# Mutations in a minibinder against a DUF86 domain-containing protein

Target, a DUF86 domain-containing protein: MFNEVYQYSLETILEHIKVCNKRFSEIKEPSDFIATEYGHILLDAIVTRLQAVGENLKNIFRKHTILEEKYPEIEWNKIIRFRDFISHHYEMLDYEIVFEIGKNHLPKLQTVIEEELKRCSNV

Starting binder: NEDDDEELSEEEEEEIMAEINALYVEAVAKGKPLAREFAEVYLNGGGESLRKTLRKIKKLMAAA

Folding the sequences together gives this model.
Amino acid sequence: MFNEVYQYSLETILEHIKVCNKRFSEIKEPSDFIATEYGHILLDAIVTRLQAVGENLKNIFRKHTILEEKYPEIEWNKIIRFRDFISHHYEMLDYEIVFEIGKNHLPKLQTVIEEELKRCSNV
Amino acid sequence: NEDDDEELSEEEEEEIMAEINALYVEAVAKGKPLAREFAEVYLNGGGESLRKTLRKIKKLMAAA
């Protein structure tokens, strides 16, 4: 059936995405990340979780291609590359890119991961 | 891509990433528009080899 490691990885990814989306709900526009000390704290928290999402996705994609095949509308490789970019350029991270990922990619990603987990739970 | 077929060693990937990172620092120093374009080239190249992405970045930096 499904690998328990695969399902656990998806659950872990979903947890990180939910935290990101909760933090993003407090951001109206990209400049909110740098307007206040609190905005900077939100940015750091979001970036940390996005890094974890990318890492877990990279590990899944080494073993499984089902996500890429079933959900081609998700830019999976962009998310994974963003994780690599963060790890090397954290101090120069463009908060406008973080906002774009959060606004345009995370809600869709959450839906897709929830759908895939629902499939794994059908027994 | 033919570079992906060779499967880059860990050392080769680190070398390519180090070069990409050095160029990003240069792009940031030149200004936000170039740094943003650099980041988009890198991020949008996720389905291709790092060597191909580096070639695109070098072309971008040379034109700037």
């Amino acid at each position: 059936m499904f690998n328990e490691v695969y399902q656990y990885s998806l659950e872990t990814i979903l947890e990180h995405i939910k935290v990101c989306n909760k933090r993003f709900s407090e951001i109206k526009e990209p400049s909110d990340f740098i307007a206040t000390e609190y905005g900077h704290i939100l940015l750091d928290a979001i970036v940390t979780r996005l890094q974890a999402v990318g890492e877990n996705l990279k590990n899944i994609f080494r073993k499984h291609t089902i996500l890429e095949e079933k959900y081609p509308e998700i830019e999976w490789n962009k998310i994974i590359r963003f994780r690599d970019f963060i790890s090397h350029h954290y101090e120069m991270l463009d908060y406008e890119i973080v906002f774009e990922i959060g606004k345009n990619h995370l809600p869709k990603l959450q839906t897709v991961i929830e759908e895939e987990l629902k499939r794994c739970s059908n027994v | 891509n033919e570079d992906d077929d060779e499967e880059l060693s860990e050392e080769e990937e680190e070398e390519i990433m180090a070069e990409i990172n050095a160029l990003y620092v240069e792009a940031v120093a030149k200004g936000k528009p170039l740094a943003r374009e650099f980041a988009e080239v890198y991020l949008n190249g996720g389905g291709e080899s790092l060597r191909k992405t580096l070639r695109k970045i070098k072309k971008l930096m040379a034109a700037a």

All structures and outcomes here are computed, with each variant judged on its modelled interface rather than by experiment.

## p.Arg36Lys + p.Gly45Ser

In binder helix 2, Arg36 forms a salt bridge with target Glu96, and the Gly45 backbone hydrogen-bonds to target Arg81. The pair of mutations is predicted to be neutral, so the starting binder remains the working design. Ser45 adds a hydrogen bond to target Arg81, while Lys36 only grazes target Asp94 and Glu96. The gain and loss may cancel.

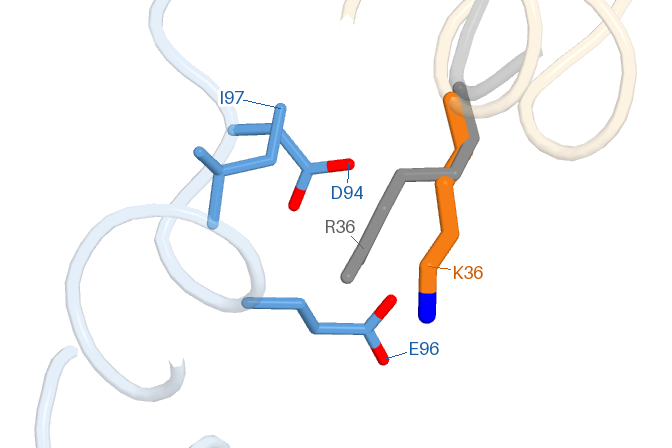
Close-up of p.Arg36Lys (old side chain gray, new one orange) with target Asp94, Glu96 and Ile97 (blue). Here and below, any dashes link polar atoms that lie close in one sampled model; the text counts only contacts that most of the models share.

## p.Asn21Asp + p.Asn44Asp

Binder Asn21, in helix 1, rests against and hydrogen-bonds to target His88 and His89; Asn44, in helix 2, just reaches target Glu75 and Lys78. This variant is predicted to strengthen binding and becomes the working design. Asp21 keeps the histidine contacts, and Asp44 forms a salt bridge with target Lys78. That pairing may outweigh repulsion from nearby target Glu75, although neither mutation is tested alone.

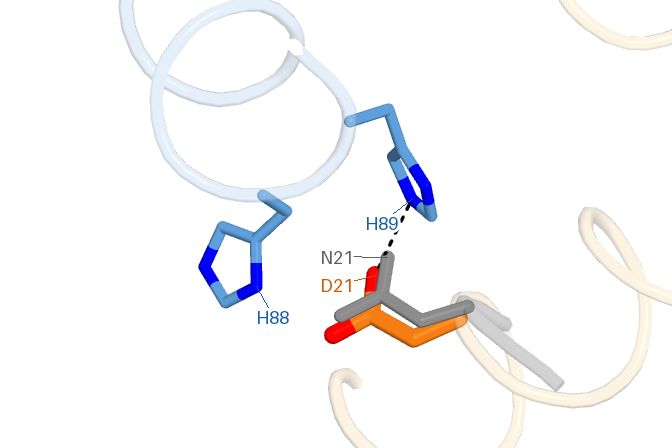
p.Asn21Asp beside target His88 and His89.

## p.Ser49Asp + p.Leu50Asp

Ser49, in a binder loop, and Leu50, in helix 3, both brush target Arg81. The variant comes out behind in the prediction and is dropped. Asp50 pairs with target Arg81 and binder Lys32 with target Glu96, but Asp49 finds no stable partner. The binder's Glu48 backbone also loses its hydrogen bond to target Arg81, perhaps because the clustered negative charges disturb the loop.

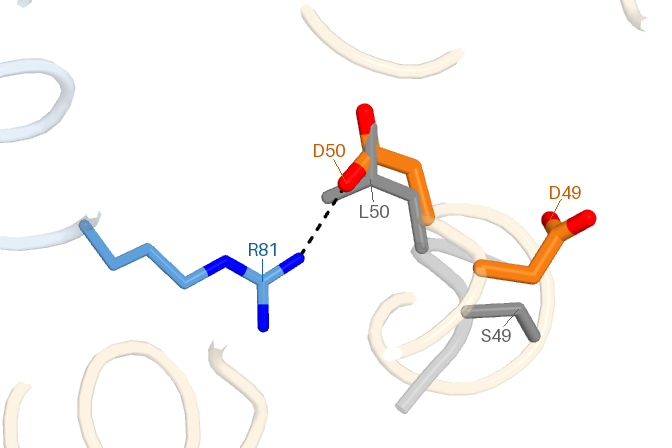
p.Ser49Asp and p.Leu50Asp with target Arg81.

## p.Arg36Val + p.Gly47Pro

In the working design, Arg36 forms salt bridges with target Asp94 and Glu96, while loop residue Gly47 lightly contacts target Asn77. The mutations are predicted to be deleterious and are not kept. The model cannot place this binder reliably, so any explanation is tentative: valine removes a complementary charge, and proline restricts the loop backbone.

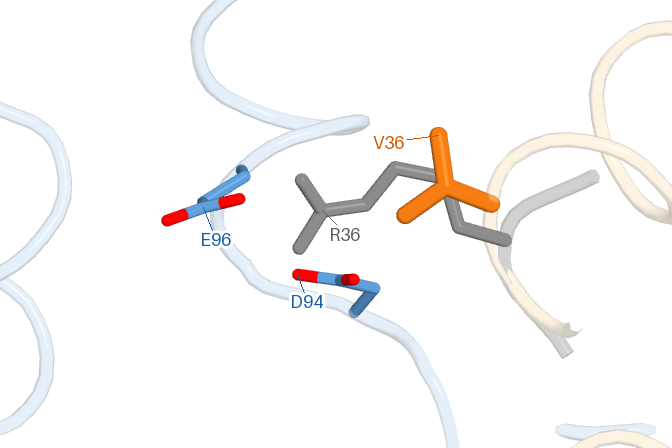
p.Arg36Val with target Asp94 and Glu96.

## p.Val28Met + p.Arg36His + p.Leu43Gln

Binder Val28, in helix 1, lies against target Met92. In helix 2, Arg36 pairs with target Asp94 and Glu96, and Leu43 sits against target Lys78, Arg81 and Phe82. By the model, the variant is far less likely to bind, and the working design stands. Its contacts are uncertain. Placing polar glutamine in a hydrophobic contact and losing the charge at position 36 could both contribute.

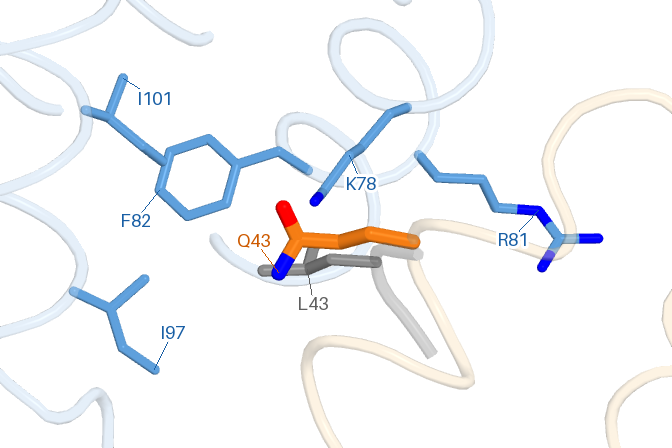
p.Leu43Gln near target Lys78, Arg81 and Phe82.

## p.Arg36Asn + p.Thr53Gln

Binder Arg36 engages the target's acidic pair, Asp94 and Glu96, while Thr53 in helix 3 touches and hydrogen-bonds to target Arg81. Replacing both is predicted to weaken binding greatly, and neither mutation is retained. No dependable binding mode emerges. Asparagine cannot form salt bridges, and glutamine may be too long to reproduce the threonine's hydrogen bond.

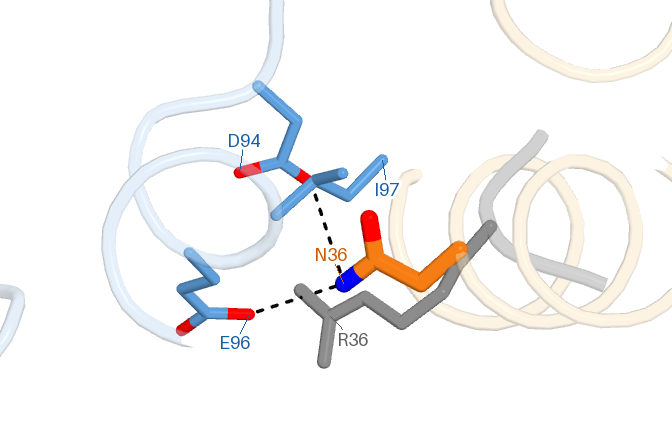
p.Arg36Asn with target Asp94, Glu96 and Ile97.

## p.Ala39Ile + p.Gly45Phe

In binder helix 2, Ala39 contacts target Phe85, and the Gly45 backbone bonds to target Arg81. This variant falls far behind in the prediction and is discarded. Its placement is unresolved. A bulky ring at position 45 might crowd the target arginine, and β-branched isoleucine might fit poorly in the helix.

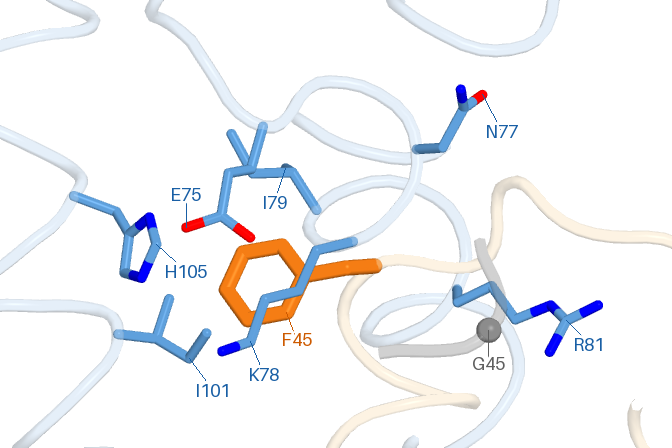
p.Gly45Phe, with the variant overlaid on the working design's pose, near target Asn77, Lys78 and Arg81.

## p.Arg36Lys + p.Leu43Trp + p.Gly45Asp

Binder Arg36 pairs with the target's acidic patch, Leu43 lies against target Lys78, Arg81 and Phe82, and Gly45 bonds to that same arginine. The combination is predicted to be strongly deleterious and is set aside. The modelled complex is too uncertain to give contacts. Because Lys36 appears earlier in a neutral variant, the bulk of Trp43 or the charge of Asp45 seems the likelier cause.

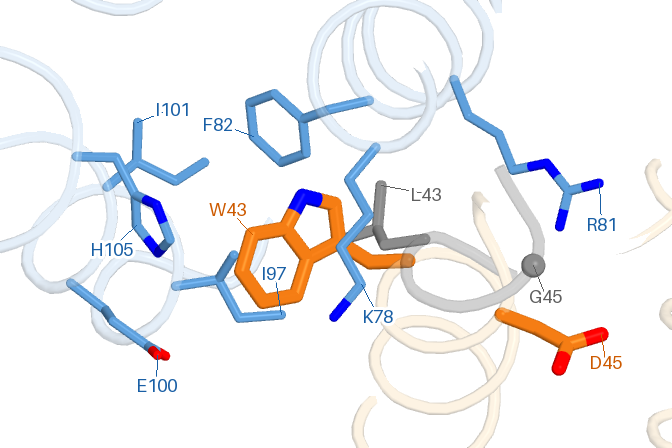
p.Leu43Trp and p.Gly45Asp near target Lys78, Arg81 and Phe82.

## p.Gly47Leu + p.Ser49Tyr + p.Leu50Asp

These binder residues make only glancing contacts, Gly47 with target Asn77, and Ser49 and Leu50 with target Arg81. Binding is predicted to weaken sharply, leaving the working design unchanged. The model finds no convincing arrangement, and losing such light contacts does not explain the result. The original residues may instead help shape the loop and the start of helix 3.

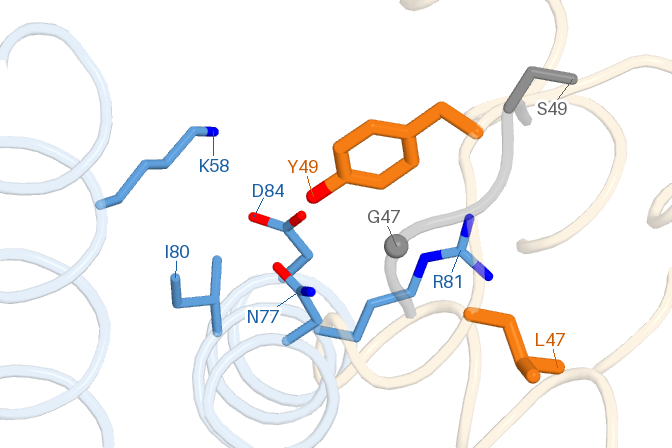
p.Gly47Leu and p.Ser49Tyr, with the variant overlaid on the working design's pose, near target Asn77, Ile80 and Arg81.

## p.Leu43Ile + p.Thr53Val

Binder Leu43 and Thr53 both lean on target Arg81, and the threonine also hydrogen-bonds to it. The model rates the variant less likely to bind, so it is not adopted. Ile43 keeps target Lys78 and Phe82 but leaves the arginine, which Val53 scarcely reaches. Binder Arg36 also loses its packing against target Glu96. Valine resembles threonine in shape but lacks its hydroxyl, making the missing hydrogen bond a plausible cost.

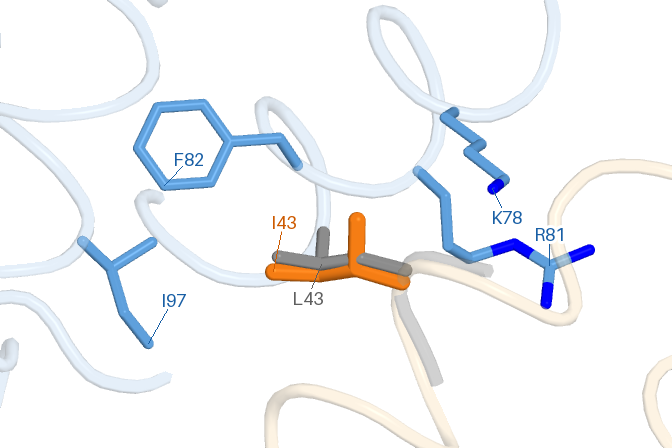
p.Leu43Ile with target Lys78, Arg81, Phe82 and Ile97.

## p.Asp21Tyr + p.Arg36Asn + p.Gly45Asp

Binder Asp21 hydrogen-bonds to target His88 and His89, Arg36 bridges to target Asp94 and Glu96, and the Gly45 backbone bonds to target Arg81. The prediction puts this variant far behind, and it is rejected. Its new contacts cannot be assigned, but altering separate polar anchors together may leave too little to orient the binder.

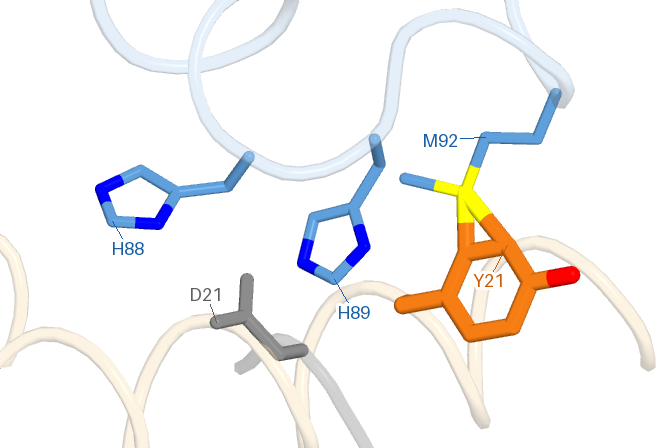
p.Asp21Tyr beside target His88, His89 and Met92.

## p.Lys32Arg + p.Leu43Ile

Binder Lys32, in helix 2, only skims target Asp94, Tyr95 and Glu96, while Leu43 contacts target Lys78, Arg81 and Phe82. The pair is predicted to be beneficial and enters the working design. Arg32 lies against target Tyr95, hydrogen-bonds to it and forms a salt bridge with target Glu96. Ile43 again gives up target Arg81. Elsewhere, binder Arg36 gains contact with target Ile97, and binder Phe38 with target Phe85. Since Ile43 comes out behind when paired with Val53, the reach and hydrogen-bonding capacity of Arg32 probably contribute here.

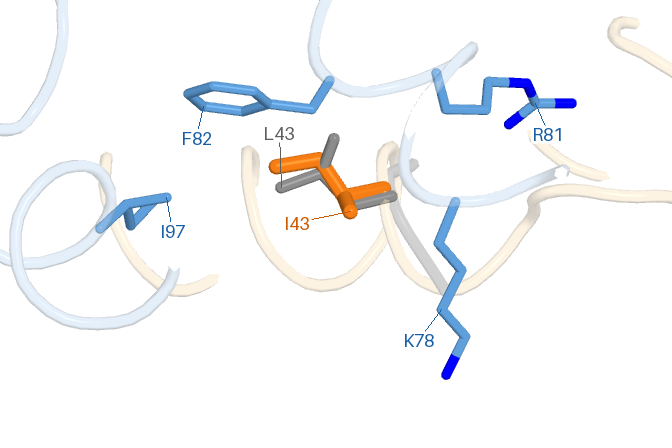
p.Leu43Ile near target Lys78, Arg81 and Phe82.

## p.Met17Gln + p.Arg36Lys + p.Ala39Met

Binder Met17, in helix 1, touches target His88, Arg36 spans target Asp94, Glu96 and Ile97, and Ala39 reaches only target Phe85. The variant comes out ahead in the prediction, and all three mutations carry forward. Met39 extends across target Phe82, Phe85, Leu93, Asp94 and Ile97. Gln17 preserves the histidine contact, and Lys36 keeps the salt bridge to target Glu96 but not to Asp94. Binder Glu40 now meets target Ile97, while binder Arg32 loses its hydrogen bond to target Tyr95. Filling a largely hydrophobic patch with flexible methionine is the likeliest benefit, though no variant isolates it.

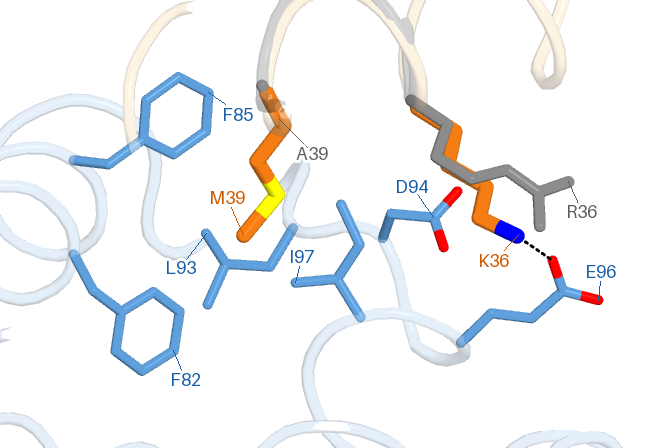
p.Arg36Lys and p.Ala39Met with target Phe82, Phe85, Leu93, Asp94, Glu96 and Ile97.

## p.Phe38Ala + p.Gly45Ser + p.Ser49Thr

Binder Phe38, in helix 2, rests on target Phe85; Gly45 bonds through its backbone to target Arg81, which Ser49 grazes. Together the mutations are predicted to strengthen binding, giving a new working design. Ser45 now bonds to the arginine through its side chain, Thr49 remains peripheral, and Ala38 has no persistent target contact. Binder Thr53 no longer packs against the arginine. The serine hydroxyl may help, but the contacts do not fully explain the gain.

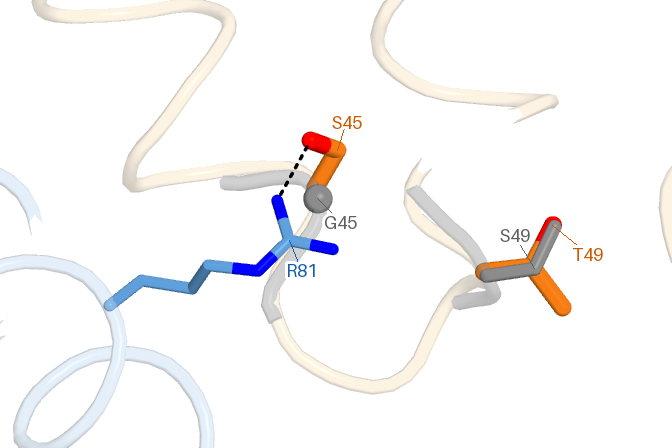
p.Gly45Ser and p.Ser49Thr with target Arg81.

## p.Arg32Lys + p.Lys36His + p.Leu50Phe

Binder Arg32 bridges to target Asp94 and Glu96 and lies against target Tyr95. Lys36 also pairs with target Glu96, and Leu50 brushes target Arg81. This variant is predicted to be deleterious and is not kept. Lys32 retains only the bridge to target Glu96, His36 hydrogen-bonds to target Asp94 but forms no salt bridge, and Phe50 settles against target Arg81. Reduced charge pairing probably outweighs the added packing.

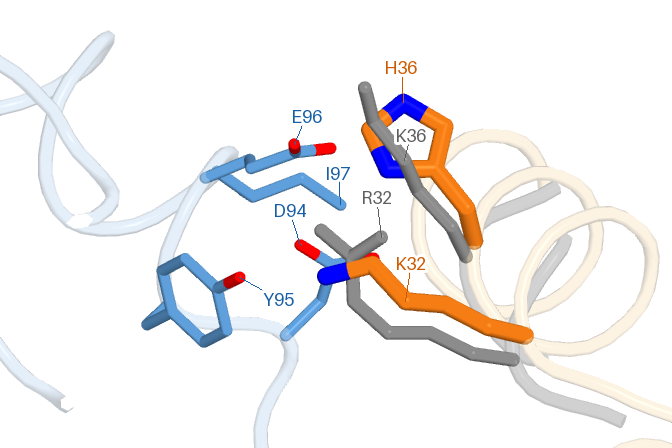
p.Arg32Lys and p.Lys36His with target Asp94, Tyr95, Glu96 and Ile97.

## p.Lys36Arg + p.Met39Leu + p.Glu40Gln

Binder Lys36 pairs with target Glu96, Met39 covers the target's hydrophobic patch, and Glu40 touches target Ile97. By the model, the variant is much less likely to bind, so the working design stays. Arg36 adds a salt bridge to target Asp94, but Leu39 reaches only target Phe85 and Ile97, and Gln40 hardly contacts the latter. The shorter, branched leucine probably leaves a gap that the extra salt bridge cannot offset.

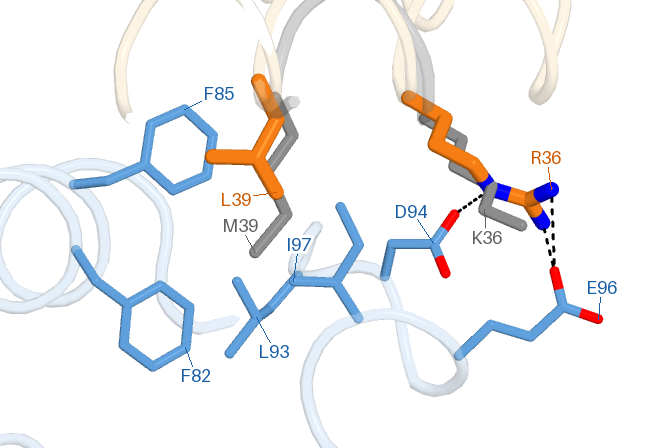
p.Lys36Arg and p.Met39Leu with target Phe82, Phe85, Leu93, Asp94, Glu96 and Ile97.

## p.Gln17Met + p.Asp21Asn + p.Ile43Leu

These mutations restore starting residues. Binder Gln17 touches target His88, Asp21 hydrogen-bonds to target His88 and His89, and Ile43 contacts target Lys78 and Phe82. The reversion is predicted to weaken binding and is dropped. Met17 keeps its contact and Leu43 regains target Arg81, but Asn21 loses the hydrogen bond to target His88. That loss may matter, although asparagine bonds to both histidines in the starting binder.

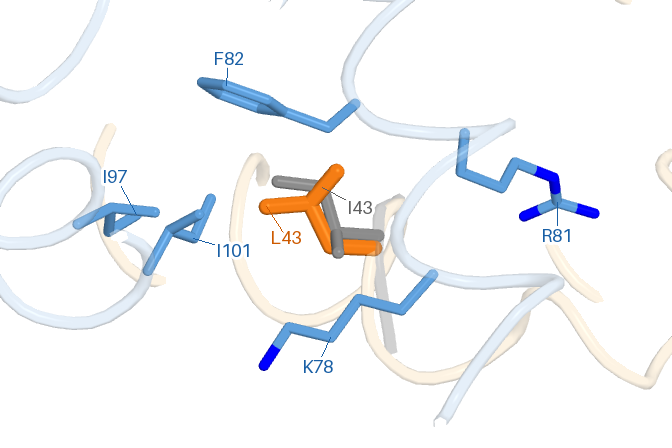
p.Ile43Leu near target Lys78, Arg81 and Phe82.

## Final design and what the target favors

The best design comes from the p.Phe38Ala + p.Gly45Ser + p.Ser49Thr variant and also carries p.Met17Gln + p.Asn21Asp + p.Lys32Arg + p.Arg36Lys + p.Ala39Met + p.Leu43Ile + p.Asn44Asp. It comes out far ahead of the starting binder in the prediction, with a confidently modelled interface.

Final binder: NEDDDEELSEEEEEEIQAEIDALYVEAVAKGRPLAKEAMEVYIDSGGETLRKTLRKIKKLMAAA

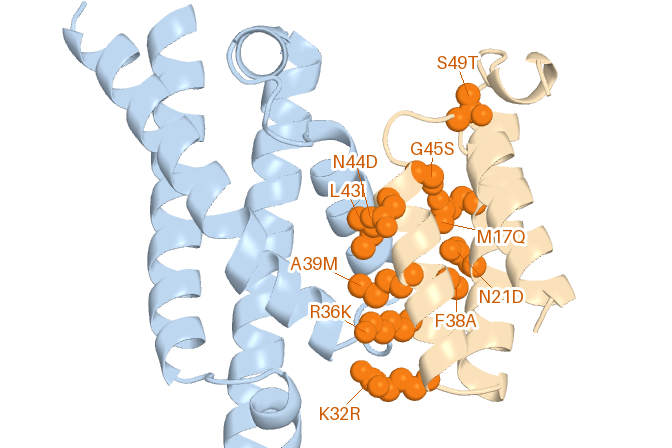
The final complex, with the target pale blue, the binder pale orange and side chains that differ from the start as orange spheres.

The predictions favor a binder whose helix 2 combines hydrophobic packing with complementary charges. At binder position 39, long, unbranched methionine covers target Phe82, Phe85, Leu93 and Ile97, supported by a medium-sized aliphatic residue at 43. Positive side chains at 32 and 36, here arginine and lysine, face target Asp94 and Glu96, while aspartate at 44 meets target Lys78.

The modelled interface also surrounds target Arg81 with hydrogen-bond acceptors: the backbones of binder Tyr42 and Glu48, and small hydroxyl side chains at 45 and 53. In binder helix 1, Asp21 engages target His88 and His89, aromatic Tyr24 lies against target Phe85 and His89, and Val28 contacts target Met92.

The predictions disfavor variants that remove the charge at binder position 36, put branched residues at 39, make 43 polar or very large, make 45 bulky or acidic, or lose the hydroxyl at 53. Replacing binder Gly47 or Leu50 also accompanies weaker predicted binding. Because every variant combines mutations, each of these preferences remains an inference.